# A minibinder against a YbaB/EbfC family nucleoid-associated protein

The target was a YbaB/EbfC family nucleoid-associated protein from unclassified Bacteroidota.

Target sequence: MFNNLLGNLGKAQEKMKEIKDRLETIEVTGEVENVKVIANGNKVIKNIIINDAMMSASQKEELEELLVVAINRSLKNAENVYDAEMKSMAKELMPSMPGMF

Starting binder: SSEGLSPTARALKNFLLGLLKLLVVLINEFRKSGEFSEKETEENIEKARSIAQTMADHFGDEDIIEEIEDFIKKVMSQ

Predicted complex (target, then binder):
């Protein structure tokens, strides 16, 4: 029981590290009108791209609102990718874990 | 914290956390029975800590570290 439990927890640890590395390389975006936000699967914002047409003082408040929208869309998409990885891991680990004691 | 986790991620986190706590209980039982030396006990507790750190990073939940450390203290003092 002890060796099987330790072994299966070690495999889960290895899988979690692999998922973290994979999510680091996955690109997600959030986009609205002339604003685009790029993040990775680990919810790190990597780039913000604003069309030059939005770069006037009269558009400051509109730009701020669009940034909030684009950022939240990028983070939602990162969460969706993360959740897909969690579903894959749960399918692999949870049905067989009770028998691994 | 688990507030930001999907239901699937939260279930997986709680499942693994339960297994990790069971591992700590078993380590302590082997220590008390004499099956583990002091060194073997420490080595296996460090493995549990390493797994807890990976879980905390993976789930974005640093409370896991404190919860496991508190659990180790509770179990090892009994």
């Amino acid at each position: 029981m002890f060796n099987n439990l330790l072994g299966n927890l070690g495999k889960a640890q290895e899988k979690m590290k692999e998922i973290k590395d994979r999510l680091e390389t996955i690109e997600v975006t959030g986009e609205v009108e002339n604003v685009k936000v790029i993040a990775n699967g680990n919810k790190v914002i990597k780039n913000i791209i604003i069309n030059d047409a939005m770069m006037s003082a009269s558009q400051k408040e509109e730009l701020e609102e669009l940034l909030v929208v684009a950022i939240n869309r990028s983070l939602k998409n990162a969460e969706n990718v993360y959740d897909a990885e969690m579903k894959s891991m749960a399918k692999e680990l949870m049905p067989s874990m009770p028998g691994m004691f | 914290s688990s507030e930001g986790l999907s239901p699937t991620a939260r279930a997986l986190k709680n499942f693994l956390l339960g297994l990790l706590k069971l591992l700590v209980v078993l380590i302590n039982e082997f220590r008390k029975s004499g099956e583990f030396s002091e060194k073997e006990t420490e080595e296996n507790i460090e493995k549990a800590r390493s797994i807890a750190q990976t879980m905390a990073d993976h789930f974005g939940d640093e409370d896991i570290i404190e919860e496991i450390e508190d659990f180790i203290k509770k179990v090892m003092s009994q």

Nothing here was measured: all structures and effects on binding are computational predictions.

## Along the binder's two helices

Were the binder to take on K47R/F59W, the predicted result would be essentially no change in binding. Arg47 lay against target Leu6, as lysine had. Trp59 reached target Met16 and hydrogen-bonded to Tyr82, both of which phenylalanine had only grazed, but binder Leu16 lost Met16. We kept the starting design.

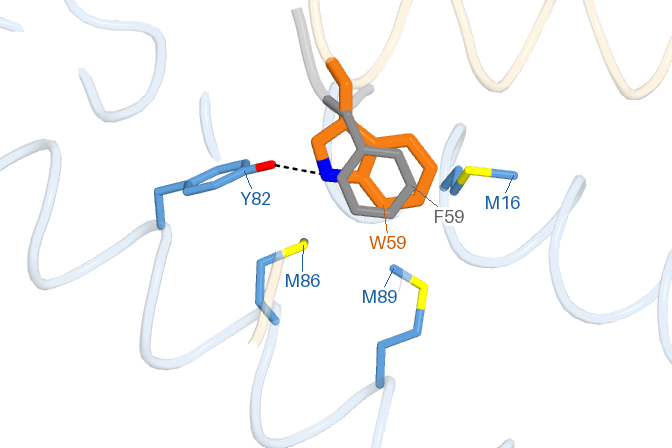
F59W beside target Met16, Tyr82 and Met86, with the old side chain gray, the new one orange and the target's residues blue. Each close-up shows one of several predicted models, with close polar atoms joined by dashes; the text counts only contacts that most of the models share.

In our computational screen, L26F/I51E was predicted to weaken binding severely. Binder Leu26 had covered target Met1 and Phe2, and Ile51 had rested on target Leu9 and Gln13. The mutant could not be placed reliably on the target, so we had no new contacts to read. A bulkier ring or a charge on this greasy face might have been responsible.

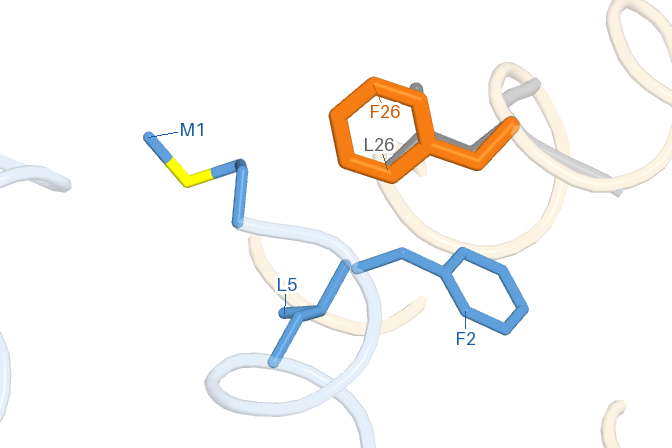
L26F beside target Met1, Phe2 and Leu5.

A quick pass on L16I/M55N suggested that it hurt binding. Ile16 kept target Met16 but lost Ala12, while the shorter, polar Asn55 hardly reached Met16, which methionine had packed against. Thinner hydrophobic cover there was a plausible cause, though we could not separate the two mutations.

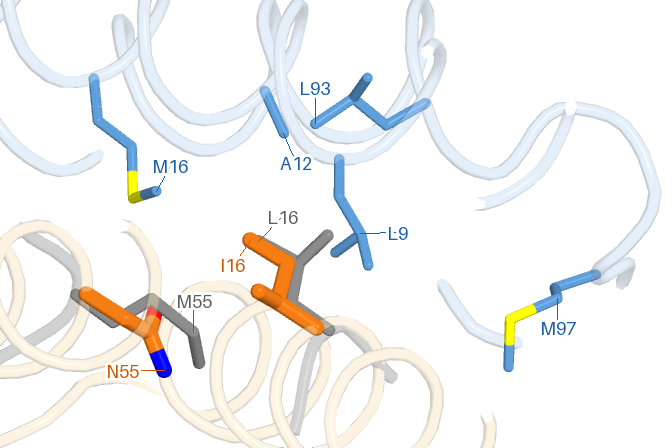
L16I/M55N near target Leu9, Ala12 and Met16.

## Around target Met16, Tyr82 and Met86

Following F15Y/H58R, predicted binding was enhanced. Tyr15 held on to target Met94 and exchanged Met97 for Pro95. Arg58 gave up histidine's contacts with target Ile19, Met86 and Met89, but kept Met16 and the backbone hydrogen bond to Tyr82. Its long side chain also reached target Lys20 and hydrogen-bonded to Asn42. Either mutation could have supplied the gain, and we carried both forward as the best design so far.

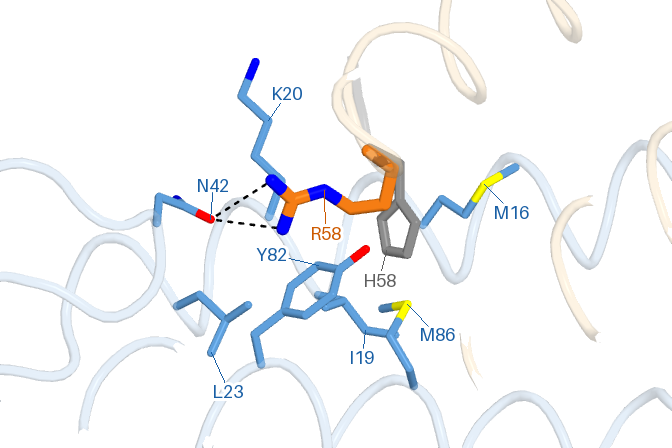
H58R among target Met16, Lys20, Asn42 and Tyr82.

With S37D/R58F added, the expected result was about the same binding. Binder position 37, in a loop, made no lasting contact as serine or aspartate. Phe58 traded target Lys20 and Asn42 for Ile19, Met86 and Met89, much as histidine had sat. Hydrophobic packing apparently could stand in for arginine's polar reach, but gave us no reason to switch.

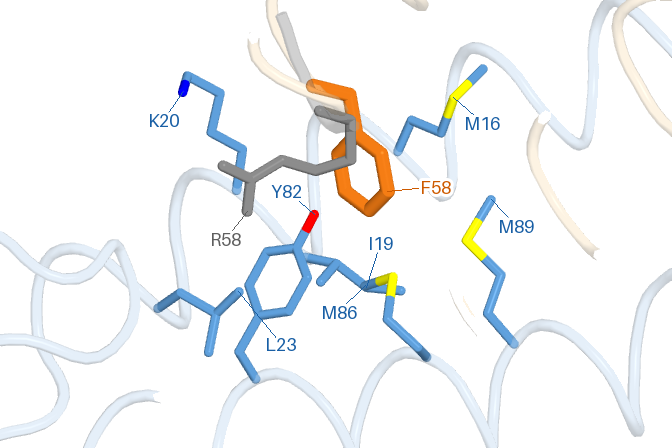
R58F among target Met16, Ile19, Met86 and Met89.

In our screen, I51E/R58L was predicted to leave binding about unchanged. Leu58 lost the hydrogen bond to target Asn42 and picked up Ile19 and Met86. Glu51 lay against target Leu9 and Gln13 as isoleucine had, presumably through its methylene groups. We did not keep this mutant, but its tolerance of glutamate turned suspicion for the earlier L26F/I51E result toward Phe26.

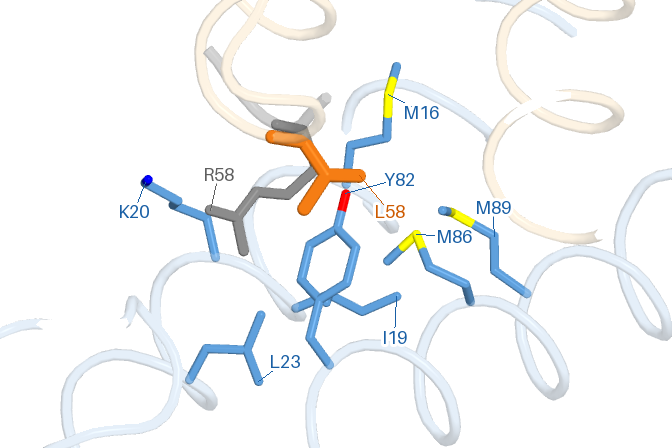
R58L among target Met16, Ile19, Lys20 and Met86.

A quick computational look at L12I/S50A suggested a loss of binding. Ile12 kept target Met89, Ala90 and Met94 and even added Met86. Ala50 kept the backbone hydrogen bond to target Gln13 but had no hydroxyl to make the side-chain one. That missing bond or isoleucine's poorer fit in a helix could have mattered; the pair left this open.

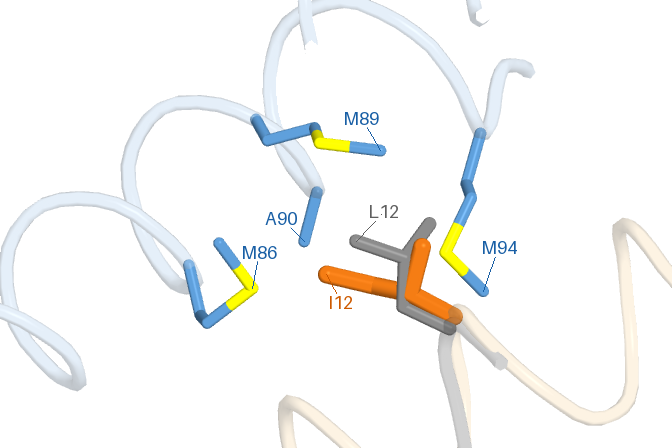
L12I among target Met86, Met89, Ala90 and Met94.

Following S6G/R58E, modelled binding was essentially unaltered. Gly6 gave up serine's hydrogen bond to target Asp83, and binder Asp57 lost its salt bridge to target Lys20. Glu58 let go of Lys20 and Asn42 but lay on Met16 and Ile19, its backbone still bonded to Tyr82. Even a charge reversal seemed acceptable here, and the best design so far stood.

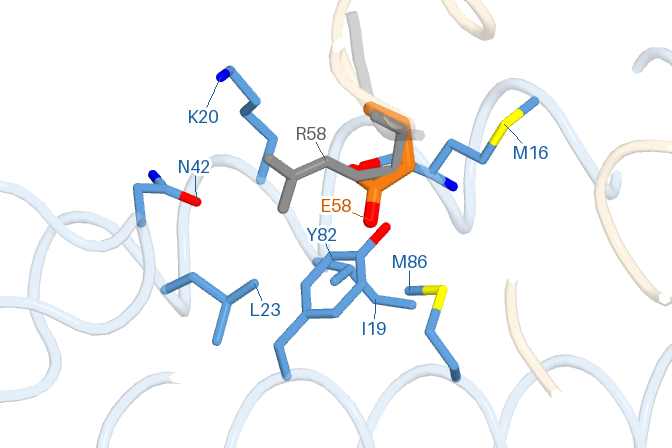
R58E among target Met16, Ile19, Lys20 and Tyr82.

With A9T/R58N, the predicted result was an improvement in binding. Alanine had touched only target Met86, while the larger Thr9 also packed against Tyr82. Asn58 exchanged target Lys20 and Asn42 for Met86, retaining Met16 and the backbone bond to Tyr82. Since position 58 had been so permissive, threonine was a tempting explanation, but it was never tested alone. Both mutations joined Tyr15 in the best design so far.

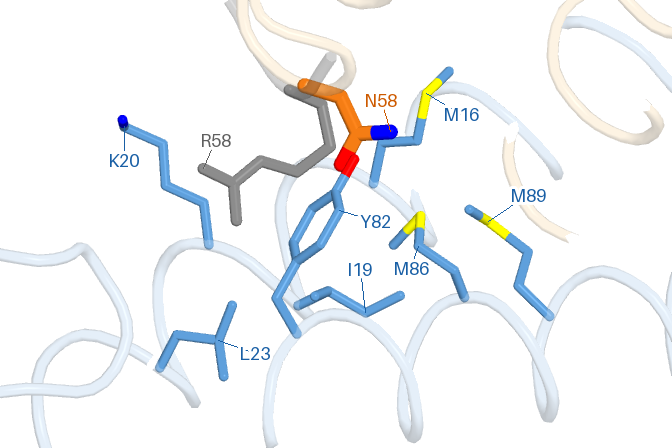
R58N among target Met16, Tyr82 and Met86.

## Around target Phe2

In our screen, L20F/F36L was predicted to weaken binding. Binder position 20 only brushed target Leu9, whether leucine or phenylalanine. Binder Phe36, however, had packed against target Phe2, and the smaller Leu36 scarcely reached it. The lost ring-to-ring contact seemed the likelier cause.

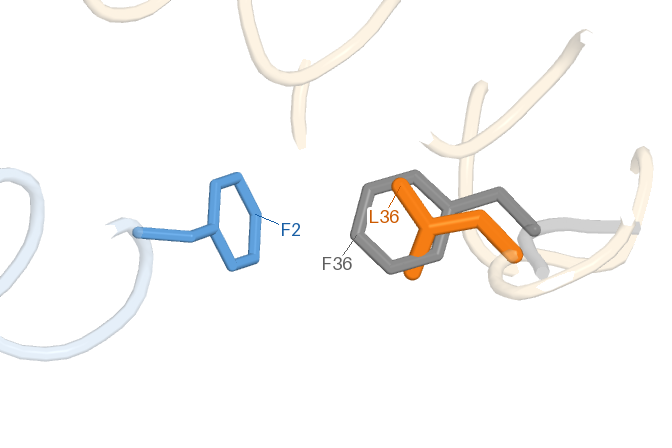
F36L beside target Phe2.

A quick pass on L5V/I27K suggested that it hurt binding badly. Binder Val5 lost what had been only a glancing contact with target Tyr82. Lys27 still touched target Phe2, but brought a charge into the nonpolar cluster around it, and binder Leu26 and Asn44 lost target Met1 and Phe2, respectively. A disturbed cluster was the natural inference.

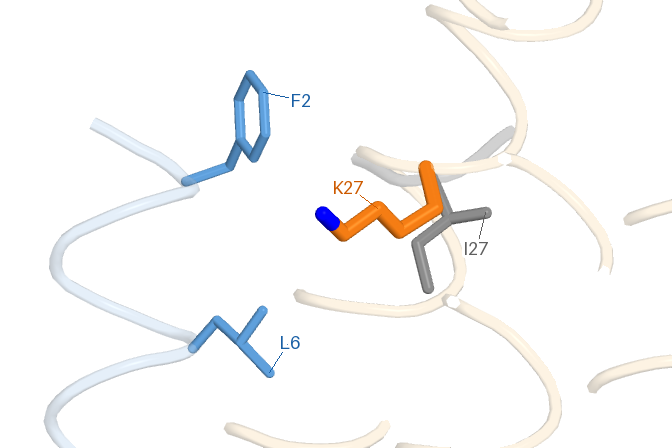
I27K beside target Phe2 and Leu6.

Following G4Q/I27L, predicted binding stayed about the same. Binder position 4 remained on the fringe of target Glu79, and Leu27 packed on target Phe2 as isoleucine had. Binder Leu26 again lost target Met1, so that contact alone hardly explained the previous mutant. Position 27 seemed to need nonpolar character more than an exact shape. We kept isoleucine and Gly4.

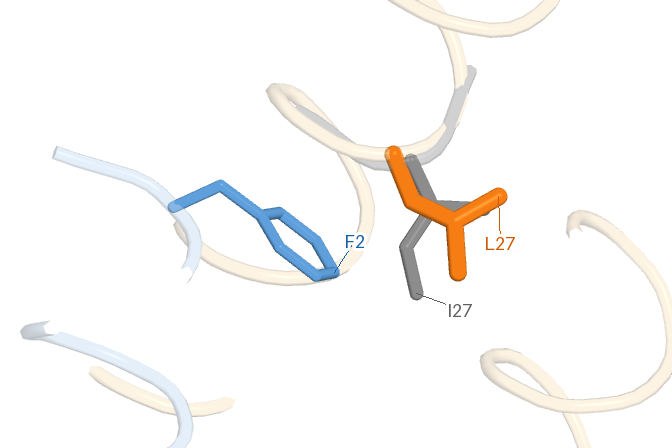
I27L beside target Phe2.

## The binder's first helix and its neighbors

With S6P/Y15L, the expected result was a loss of binding. Pro6 packed against target Asp83, which serine by then only skimmed. Leu15 left target Met94 and Pro95 for Met97, and binder Thr9 lost target Tyr82. New contacts appeared elsewhere, including binder Leu22 with target Phe101. Removing the aromatic ring may have outweighed them, though proline could also have shifted the start of the helix.

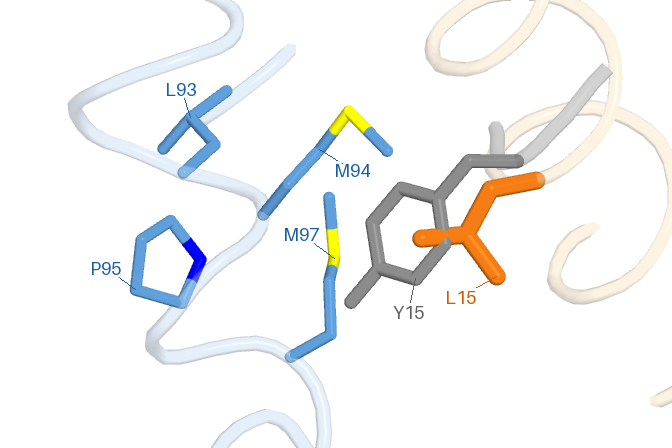
Y15L near target Met94, Pro95 and Met97.

In our screen, A11E/L19M was predicted to leave binding much as it was. Glu11 stayed at the edge of the interface, grazing target Met94, as alanine had, and Met97. Binder Met19, flexible and close to leucine in size, preserved the packing on target Leu5 and Leu9. Neither mutation was kept.

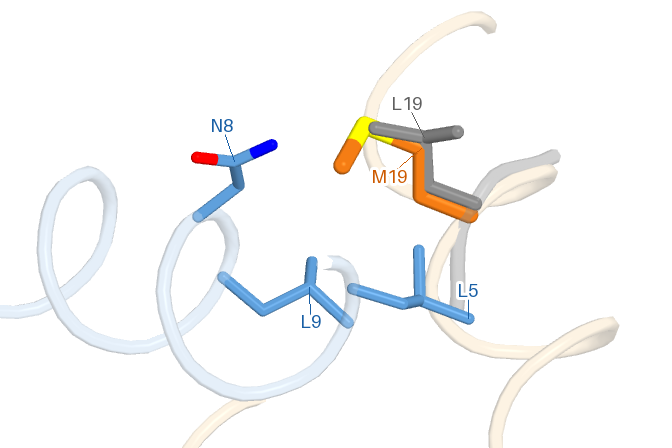
L19M beside target Leu5 and Leu9.

A quick computational look at L19F/L26F suggested a large loss of binding. Binder Phe19 kept target Leu5 but abandoned Leu9 for Met97 and Met100. Phe26 kept target Phe2 and exchanged Met1 for Leu5. The rings may have been too bulky to sit where the leucines had. Both mutants carrying L26F had now fared very poorly, although each included another mutation.

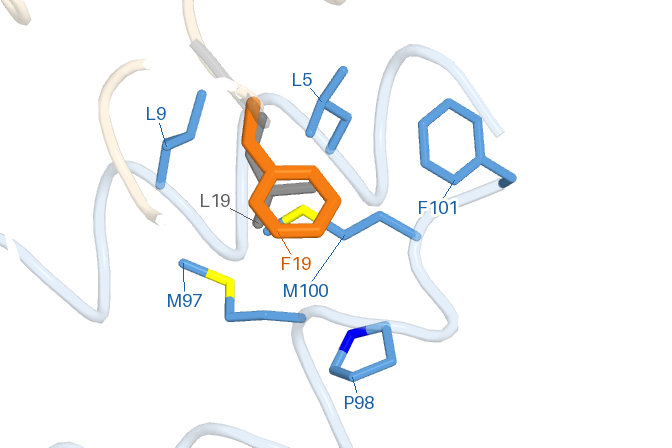
L19F among target Leu5, Leu9, Met97 and Met100.

Following L19Q/K47I, modelled binding was essentially unaltered, and we kept neither mutation. Gln19 still lay on target Leu5 and Leu9 despite its polar tip, while Ile47 barely reached target Leu6, which lysine had packed against. Taken with methionine and phenylalanine, this suggested that size and flexibility mattered more than strict hydrophobicity at binder position 19.

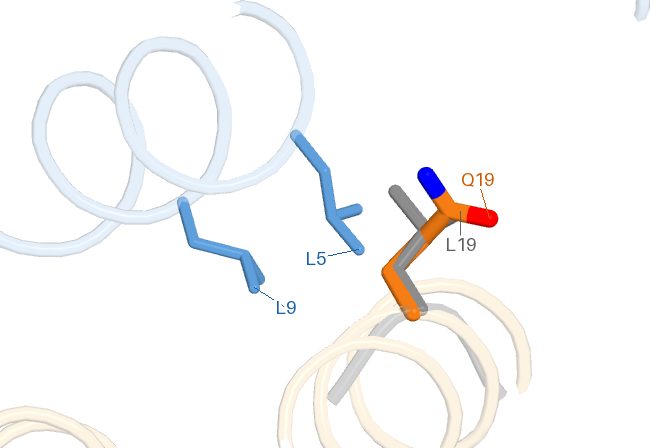
L19Q beside target Leu5 and Leu9.

With Y15F/S50E, the predicted result was no real change, so the best design so far stayed. Phe15 retained target Met94 and lost Pro95, suggesting that the ring mattered more than tyrosine's hydroxyl. Glu50 kept only the backbone hydrogen bond to target Gln13, just as alanine had. Losing serine's side-chain bond was therefore unlikely to be the whole explanation for L12I/S50A.

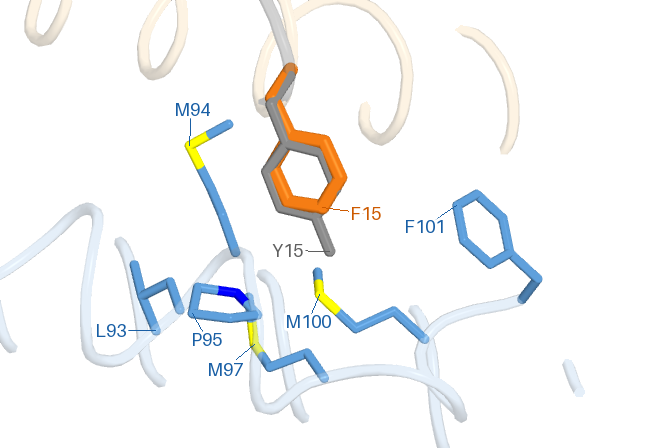
Y15F near target Met94 and Pro95.

## Facing target Gln13

In our screen, T54V/F59Y was predicted to weaken binding sharply. Val54 kept threonine's packing on target Gln13 and Met16 and added Lys17, but with a methyl in place of the hydroxyl it could not hydrogen-bond to Gln13. Tyr59, like phenylalanine, only grazed target Met16, Tyr82 and Met86. The lost bond was the visible suspect, though tyrosine's hydroxyl might have carried a cost of its own.

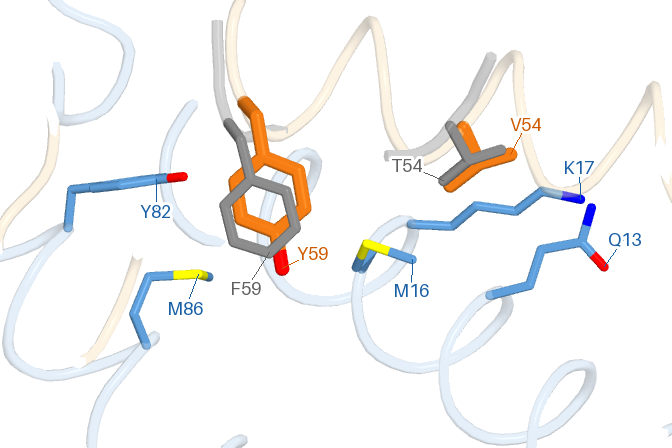
T54V/F59Y near target Gln13, Met16, Lys17 and Tyr82.

A quick pass on N44L/T54Y suggested that it hurt binding. Leu44 touched target Phe2 as asparagine had. Tyr54 packed on target Gln13, Met16 and Lys17 but, like valine, lacked threonine's hydrogen bond. Binder Ser50 also lost its backbone bond to Gln13, while Lys47 left target Leu6 to bond with Gln13. This again pointed to Thr54, without isolating it.

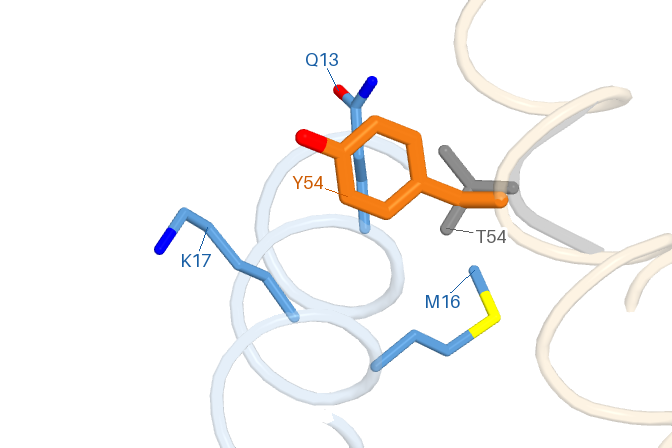
T54Y beside target Gln13, Met16 and Lys17.

## The whole interface

The best design overall carried A9T/F15Y/H58N relative to the start. It was predicted to bind far better, with a confidently modelled interface.

Final binder: SSEGLSPTTRALKNYLLGLLKLLVVLINEFRKSGEFSEKETEENIEKARSIAQTMADNFGDEDIIEEIEDFIKKVMSQ

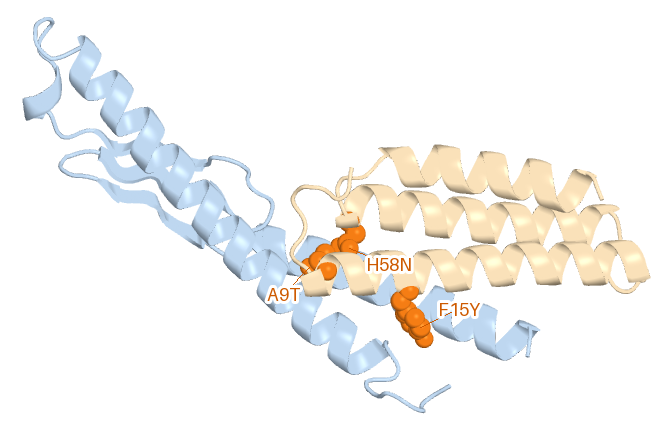
The final complex, with the target pale blue, the binder pale orange and the side chains that differ from the start as orange spheres.

So what did this target want? The predictions favored, first, hydrophobic cover for target Phe2, Leu5, Leu6 and Leu9, supplied by binder positions 19, 22, 23, 26, 27, 30 and 36. That meant leucine at 26, isoleucine or leucine at 27, phenylalanine at 36 and a flexible, medium-sized side chain at 19. Leu22, Leu23 and Phe30 were never varied.

In the middle, they favored Thr54, hydrogen-bonded to target Gln13, with Leu16 on target Ala12 and Met55 on target Met16. Toward the target's methionine-rich end, they favored Thr9 against Tyr82 and Met86, Leu12 against Met89, Ala90 and Met94, and an aromatic ring at 15 against Met94. Binder position 58 accepted varied chemistry, always touching target Met16 and bonding through its backbone to Tyr82.

Every mutation came paired, so the cautions remained inferences. The predictions argued against bulky rings at binder positions 19 and 26, a charge at 27, smaller side chains at 36 and 55, and giving up either the ring at 15 or the threonine at 54.